# An antibody Fv against a Cafeteria roenbergensis glutaredoxin domain

The binder covers a patch of helices and loops on a glutaredoxin domain-containing protein from Cafeteria roenbergensis, where exposed hydrophobic side chains lie among charged ones.

Target sequence: MPRLLTVSAASRAEDDSHDDFKPVSKVDTSNVSETISKIVTENPIVLFMKGTPQQPMCGFSNRVVMIMNMHGLPYHAVNVLADPAIREGIKAFSDWPTIPQLYVKGEFVGGCDIVSDMHEDGSLADTLKAAE

Starting Fv: VH: QVQLQQSDAELVKPGASVKISCKASGYTFTEIVMHWVKQKPEQGLEWIGYIDPDEGDTKYNEKFKGKATLTADKSSSTAYMQLNSLTSEDSAVYFCKMIYRGYWGQGTTLTVSS VL: DIVMTQSQKFMSTSLGNRVSVTCKASQNVNKFLAWFQQKPGQSPKTLIYSATKRNSGVPDRFTGSGSGTDFTLTINNVQSEDLAEYFCQQYRRMRLTFGGGTKLEIK

Predicted complex (target, then binder):
């Protein structure tokens, strides 16, 4: 995944600004909410994050990925940097303003602060195990 | 060991500004949101706002917009709150805190005296 | 805003007794509720997080219960050092809100 971002930047050297100004990205917010609901309902464990588990793109996302690696359970990751509608929509969906956000069995578990807390007190393991 | 070490108490005159610091240690500063809270004996506890120390994004209680400005310095792992146009109503103890494990700074007492 | 209400401002008890401090949220905060203790002139000390989980170093005579909108901090076998004010705090939203506090006196 990391080489895609680098290649994408190089490939887009001449594609700077055209899509940035298109109003087409004004998508129906109910549509984004449905998309998010399907993702969290159809996958037992979902992490909305900046970047990917192989290349987290912010300190908050990096910390949660490291925690998830220690637990070793598979999860579905969504890179919100690749989809601005989801990035803004997930904040309204959970009423939580920061990324990352962890979901288990369709329920919002928390962002970086809460997930870190749960990891250290052992309750995260129980929460994740419930999704097996 | 996580520690939030705040700057010393301040005694200032009305109309002045102060900048309160909160130096974080024992964790990666850019991984946890920093909150600021005001405590007055008769008013209880009031949330002032937070800062994302990685991206610099802030959110304020409307009551404190224009009064408080939150910043963070990644290189020193220090969060700051500046309070402007001080009045006696700003005399309080101010805390930095985080949700993670419920850590609190030790508090900074601000006294605004004419 | 999510309003946190502690209906009793003062409580008085004797050593060894059991006391319960209550907190009500104006909206569902699920389990995202903390209790903290503050002694005069000191910084707050978080006792309970996630509604029921004791923070490290907190004696097991402190227990939290409840979820959603109704929460209780129970102090069993009250000790002299429990003379303090007790606050609830929601963190379901990052716009934190706090209860008004309950001052515990020890006879």
């Amino acid at each position: 995944m990391p080489r895609l971002l680098t290649v994408s930047a190089a490939s887009r050297a001449e594609d700077d600004s055209h899509d940035d100004f298109k109003p087409v990205s004004k998508v129906d917010t109910s549509n984004v909410s449905e998309t998010i609901s399907k993702i969290v309902t159809e996958n037992p464990i979902v992490l909305f994050m900046k970047g990917t588990p192989q290349q987290p793109m912010c300190g908050f996302s990096n910390r949660v990925v490291m925690i998830m690696n220690m637990h070793g359970l598979p999860y579905h990751a969504v890179n919100v940097l690749a989809d601005p509608a989801i990035r803004e929509g997930i904040k309204a969906f959970s009423d939580w303003p920061t990324i990352p956000q962890l979901y288990v069995k369709g329920e919002f578990v928390g962002g970086c602060d809460i997930v870190s807390d749960m990891h250290e007190d052992g309750s995260l393991a129980d929460t994740l195990k419930a999704a097996e | 060991q996580v520690q939030l070490q705040q700057s010393d108490a301040e005694l200032v005159k009305p109309g002045a500004s102060v900048k309160i610091s909160c130096k974080a240690s024992g964790y990666t500063f850019t991984e946890i949101v920093m909150h600021w809270v005001k405590q007055k004996p008769e008013q209880g506890l009031e949330w002032i706002g937070y800062i994302d120390p990685d991206e610099g994004d802030t959110k304020y209680n409307e009551k404190f917009k224009g009064k408080a400005t939150l910043t963070a310095d990644k290189s020193s792992s220090t969060a700051y709150m500046q309070l402007n146009s001080l009045t006696s109503e700003d005399s309080a103890v101010y805390f930095c805190k985080m949700i993670y494990r419920g850590y609190w700074g030790q508090g900074t007492t601000l006294t605004v005296s004419s | 805003d999510i309003v946190m209400t502690q209906s009793q401002k003062f409580m008085s008890t004797s050593l060894g007794n059991r006391v319960s401090v209550t907190c009500k949220a104006s909206q569902n905060v699920n389990k995202f509720l903390a209790w903290f203790q503050q002694k005069p002139g000191q910084s707050p000390k978080t006792l309970i997080y996630s509604a029921t989980k004791r923070n490290s170093g907190v004696p097991d005579r402190f227990t939290g219960s409840g979820s959603g909108t109704d929460f209780t901090l129970t102090i069993n076998n009250v000790q002299s050092e429990d003379l303090a004010e007790y606050f609830c705090q929601q963190y379901r939203r990052m716009r934190l809100t706090f209860g008004g506090g309950t001052k515990l006196e020890i006879k």

Binder residues are marked heavy or light, and numbering is sequential along each chain. At the start, the heavy chain meets target Gly59, Phe60 and Arg63, while both chains touch the target loop from Asp95 to Thr98 and the acidic helix bearing Asp113, Ile114 and Asp117. All structures are model-generated, and their effects on binding are computed, not measured. Each trial makes one change to the incumbent, the best design so far.

## Heavy CDR-H2 and light CDR-L3

Trial 1 changes heavy Asp54 to Tyr, which on this prediction would make binding weaker. In CDR-H2, the aspartate hydrogen-bonds to the backbone of target Gly59. A bulky ring probably cannot stand in for that short polar group, though the variant has no reliable pose to confirm this.

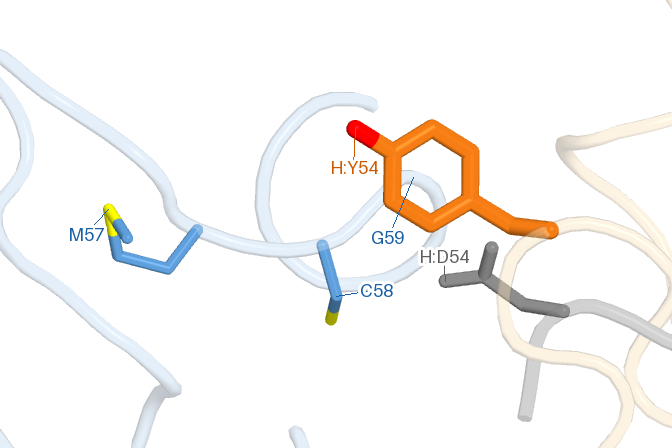
Heavy Asp54 (gray) to Tyr (orange), with target Met57, Cys58 and Gly59 in blue. Here and below, any dashes link polar atoms that lie close in one sampled model; the description keeps to bonds found in a majority of the models.

In trial 2, our model suggests that light Tyr91 to Phe enhances recognition of the target. Both rings rest against target Ile114 from CDR-L3, and shedding the hydroxyl may suit that nonpolar neighbor. The change is carried forward, although heavy Arg101 loses its salt bridge to target Asp117.

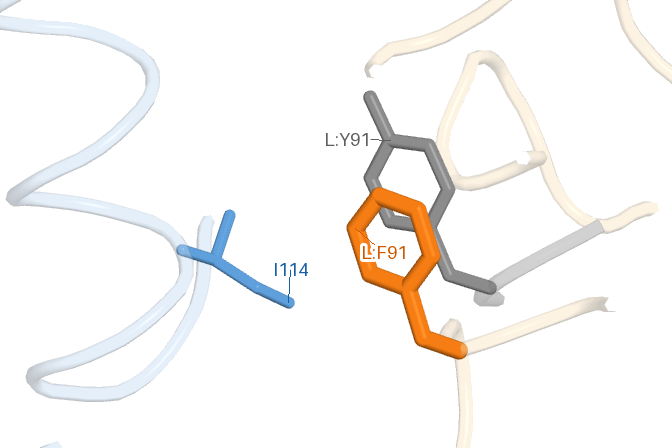
Light Tyr91 to Phe, beside target Ile114.

## Heavy CDR-H1 and the light-chain loops

Here is the call for trial 3, heavy Thr30 to Val: predicted binding is sharply down. This CDR-H1 threonine has no lasting contact with the target, and the variant cannot be placed with confidence, so contacts do not explain the loss.

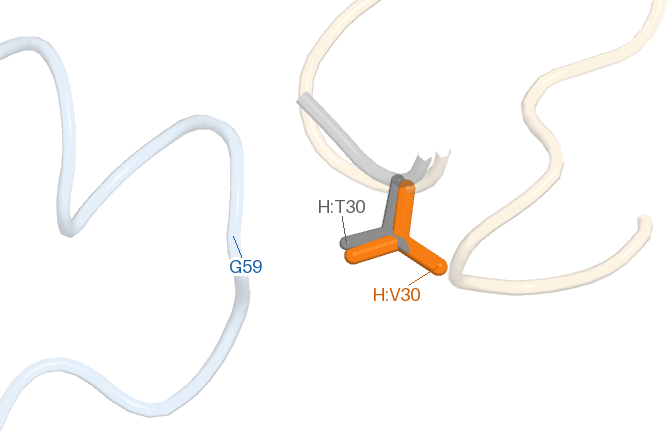
Heavy Thr30 to Val, laid onto the earlier pose near target Gly59.

For trial 4, our calculations indicate that light Met94 to Leu strongly disfavors complex formation. The CDR-L3 methionine lies against target Trp96 and Pro97, while the leucine variant finds no dependable pose. A branched side chain may follow this loop less well than a flexible one.

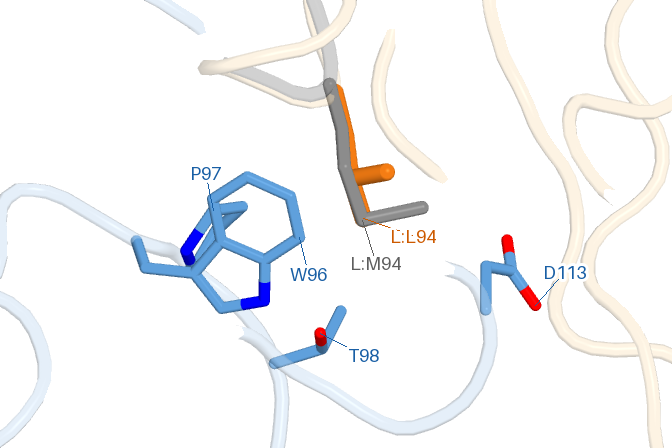
Light Met94 to Leu, with target Trp96, Pro97, Thr98 and Asp113.

If light Phe91 is changed to Leu, as in trial 5, the binder is expected to bind much worse. The ring touches target Ile114, and leucine's contacts are uncertain. Since tyrosine and phenylalanine both fare better, the site seems to need aromatic shape beyond simple hydrophobicity.

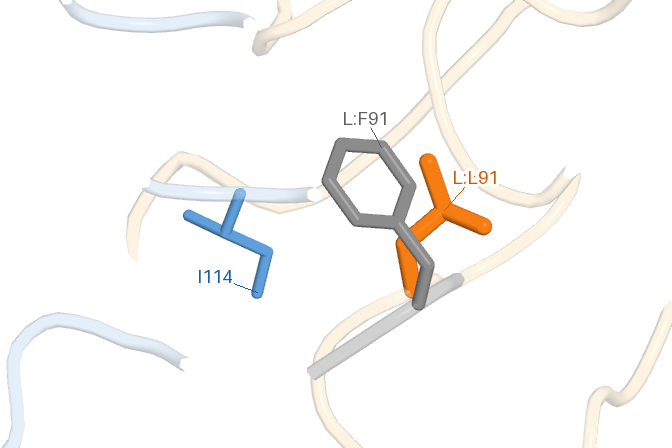
Light Phe91 to Leu, laid onto the earlier pose beside target Ile114.

In trial 6, the modelled effect of light Phe32 to Ala is severely detrimental. This CDR-L1 ring also leans on target Ile114. A methyl group would cover much less of that surface, which may be why no convincing complex emerges.

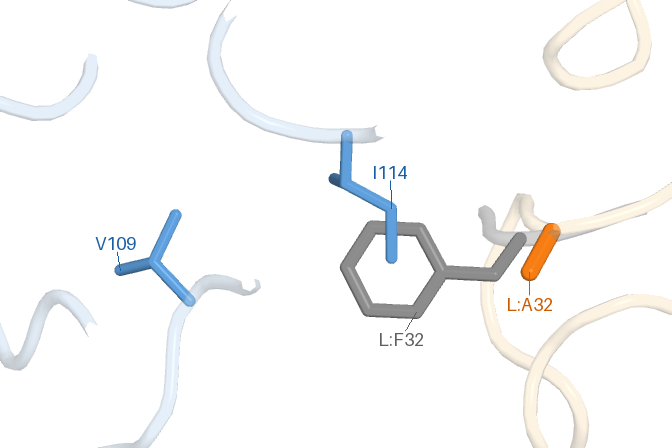
Light Phe32 to Ala, with target Val109 and Ile114.

Trial 7 changes heavy Thr30 to Arg, which on this prediction would make binding far weaker. There is no stable contact to lose and no trustworthy new pose to inspect. With valine also faring badly, threonine may be supporting the loop's shape in this incumbent.

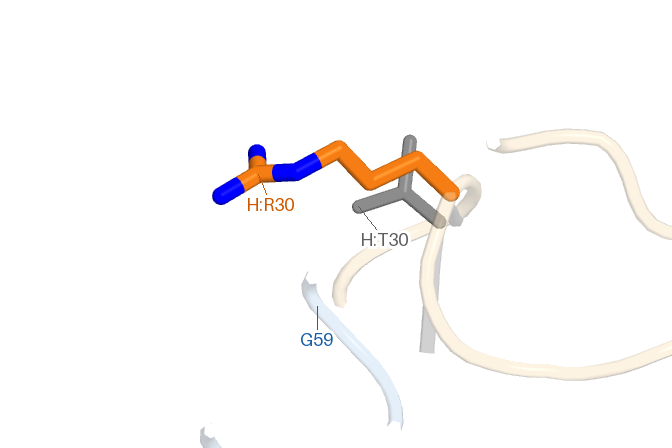
Heavy Thr30 to Arg, laid onto the earlier pose near target Gly59.

In trial 8, our model suggests that light Met94 to Phe greatly hinders recognition. Methionine's fit against target Trp96 and Pro97 gives way to an uncertain placement. Taken with leucine, this suggests that the site prefers a slender, unbranched side chain.

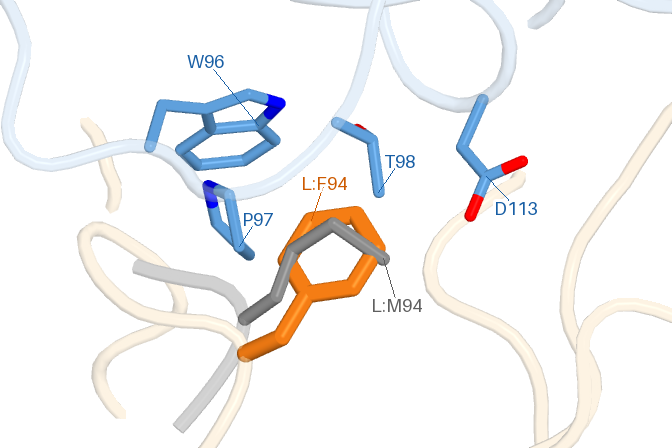
Light Met94 to Phe, with target Trp96, Pro97, Thr98 and Asp113.

## Along the acidic helix

The call for trial 9, light Ser50 to Ala, is that computed binding is steeply down. The CDR-L2 serine makes no persistent target contact, and the variant's pose is unresolved. The contacts leave the cost of removing this hydroxyl unexplained.

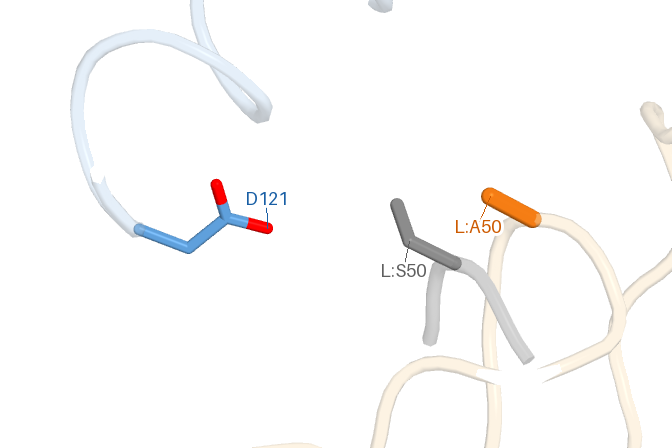
Light Ser50 to Ala, near target Asp121.

For trial 10, our calculations indicate that heavy Arg101 to Thr strongly disfavors complex formation. In the incumbent, this CDR-H3 arginine only grazes target Asp117, yet the variant has no well-defined pose. A positive charge may matter beside this acidic helix even without close contact.

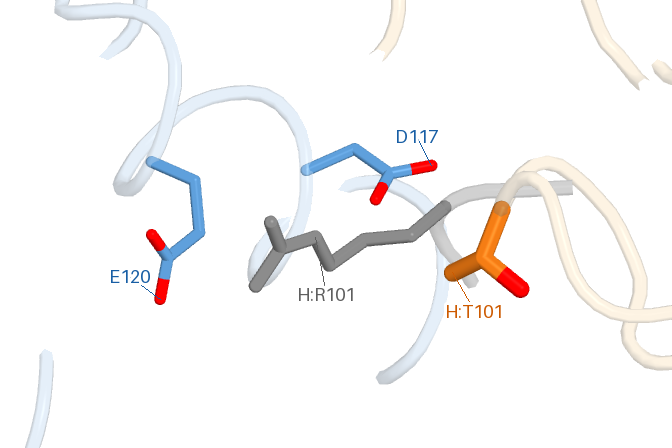
Heavy Arg101 to Thr, laid onto the earlier pose with target Asp117 and Glu120.

## Across the heavy-chain face

If heavy Met34 is changed to Phe, as in trial 11, the binder is expected to bind much better. Neither residue holds a target contact from this CDR-H1 position, but the pose shifts. Heavy Phe29 now settles against target Gly59, Phe60 and Arg63, while light Arg93 loses its salt bridge to target Asp95. The larger side chain plausibly reshapes the loop from within. This design becomes the incumbent.

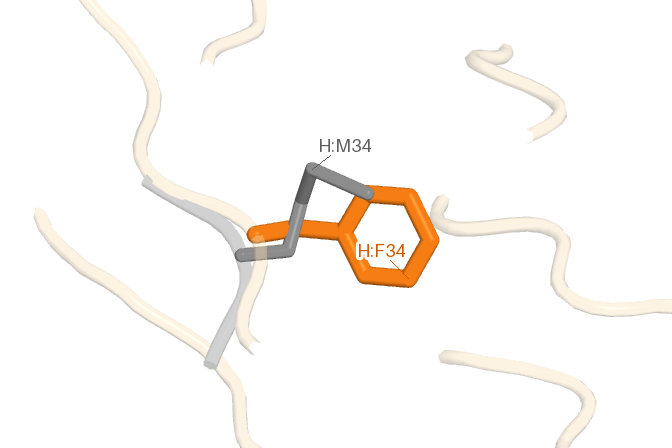
Heavy Met34 to Phe, with the old binder laid onto the new pose.

In trial 12, the predicted effect of heavy Tyr50 to Arg is highly detrimental. Both CDR-H2 residues touch target Pro97, but the binder moves. Heavy Phe29 leaves target Gly59, and heavy Glu31 loses its packing and its hydrogen bond to the backbone at target Cys112. A new salt bridge from heavy Asp54 to target Lys50, and contact between heavy Glu55 and target Arg87, apparently do not compensate. An aromatic ring against proline may hold the pose better.

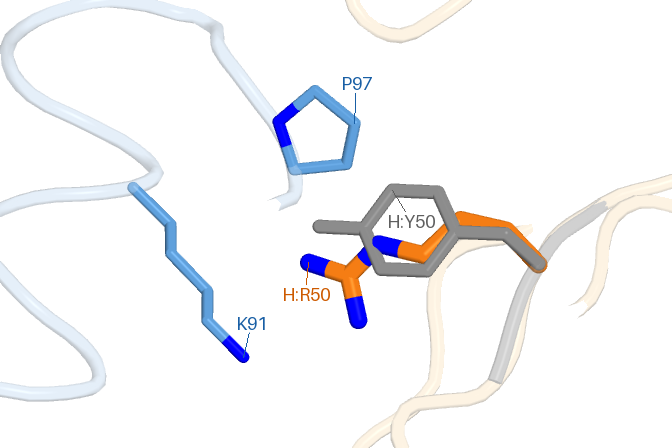
Heavy Tyr50 to Arg near target Lys91 and Pro97, with the old binder laid onto the new pose.

Trial 13 again changes heavy Thr30 to Val, which on this prediction would make binding stronger. Both side chains only brush target Phe60 and Asp113, so contacts say little about the gain. The same change was very costly in trial 3, suggesting that the pose adopted with heavy Phe34 gives this position surroundings more suited to a nonpolar group. Valine is kept.

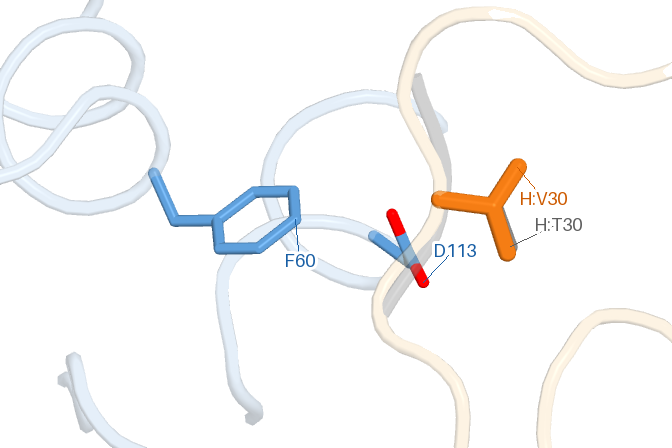
Heavy Thr30 to Val, with target Phe60 and Asp113.

In trial 14, our model suggests that heavy Tyr100 to His hinders recognition. The CDR-H3 tyrosine sits against target Asp113, and histidine keeps that contact while adding a hydrogen bond. The bond may not repay the smaller ring and the cost of stripping water from polar groups.

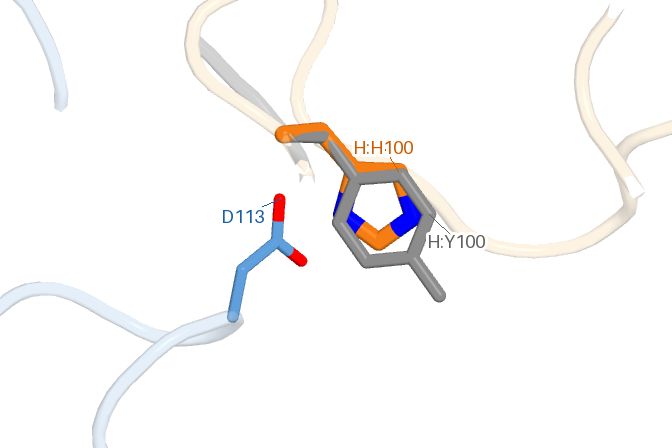
Heavy Tyr100 to His, beside target Asp113.

Here is the call for trial 15, heavy Phe29 to Tyr: predicted binding is down. Phenylalanine spans target Gly59, Phe60 and Arg63, whereas tyrosine keeps only Arg63. Heavy Glu31 also loses a hydrogen bond to the backbone of target Asp113, and packing is lost between heavy Ile99 and target Trp96 and between light Met94 and target Asp95. The added hydroxyl probably unseats a closely fitted ring.

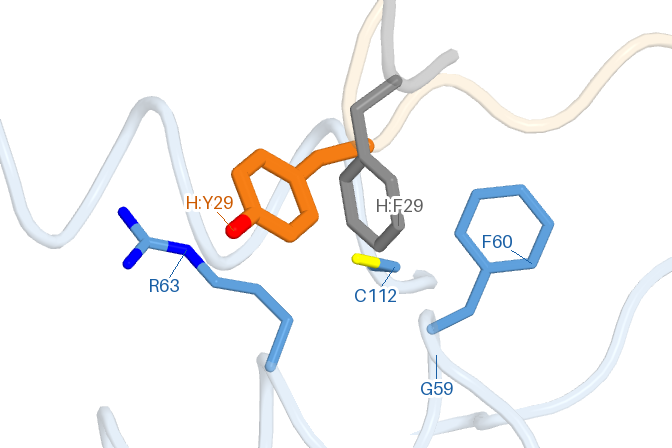
Heavy Phe29 to Tyr, with target Gly59, Phe60, Arg63 and Cys112.

## The whole interface

The best design combines light Tyr91 to Phe, heavy Met34 to Phe and heavy Thr30 to Val. It is predicted to bind far better than the start, and its interface is modelled with confidence.

Final Fv: VH: QVQLQQSDAELVKPGASVKISCKASGYTFVEIVFHWVKQKPEQGLEWIGYIDPDEGDTKYNEKFKGKATLTADKSSSTAYMQLNSLTSEDSAVYFCKMIYRGYWGQGTTLTVSS VL: DIVMTQSQKFMSTSLGNRVSVTCKASQNVNKFLAWFQQKPGQSPKTLIYSATKRNSGVPDRFTGSGSGTDFTLTINNVQSEDLAEYFCQQFRRMRLTFGGGTKLEIK

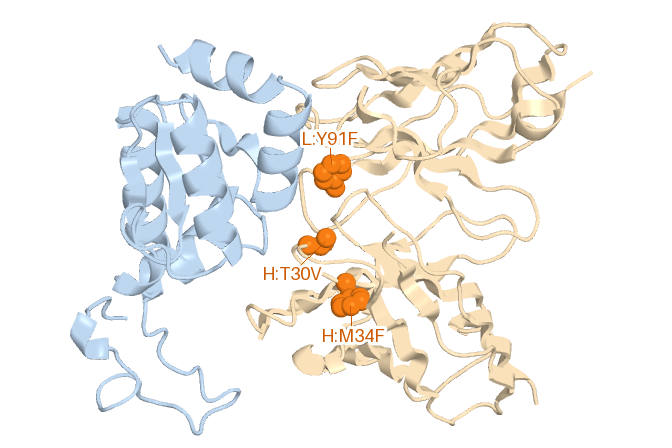
The final complex, with the target pale blue, the binder pale orange and the changed side chains as orange spheres.

The predictions favor aromatic rings on the target's hydrophobic patches. Heavy Phe29 covers target Gly59, Phe60 and Arg63, and heavy Tyr50 meets target Pro97. Light Phe91 now rests on target Trp96, while light Phe32 spans target Trp96, Phe108 and Ile114. Flexible light Met94 follows target Asp95 to Pro97. Heavy Phe34 seems to help indirectly, and heavy Val30 is favored only once it is present.

Polar contacts complete the modelled site. Heavy Glu31 hydrogen-bonds to target Thr98 and the backbone of target Cys112 and Asp113. Heavy Glu55 pairs with target Lys50, Arg87 and Lys91, heavy Arg101 with target Asp117, and light Lys53 with target Asp121. Of these binder residues, only heavy Arg101 is tested by a change.

The predictions argue against hydroxyls on the rings at heavy 29 and light 91, against trading contacting rings for smaller or charged side chains, and against leucine or phenylalanine at light 94. They also favor keeping heavy Asp54, heavy Arg101 and light Ser50, at least in the earlier pose, since a position's preference can reverse when the binder shifts.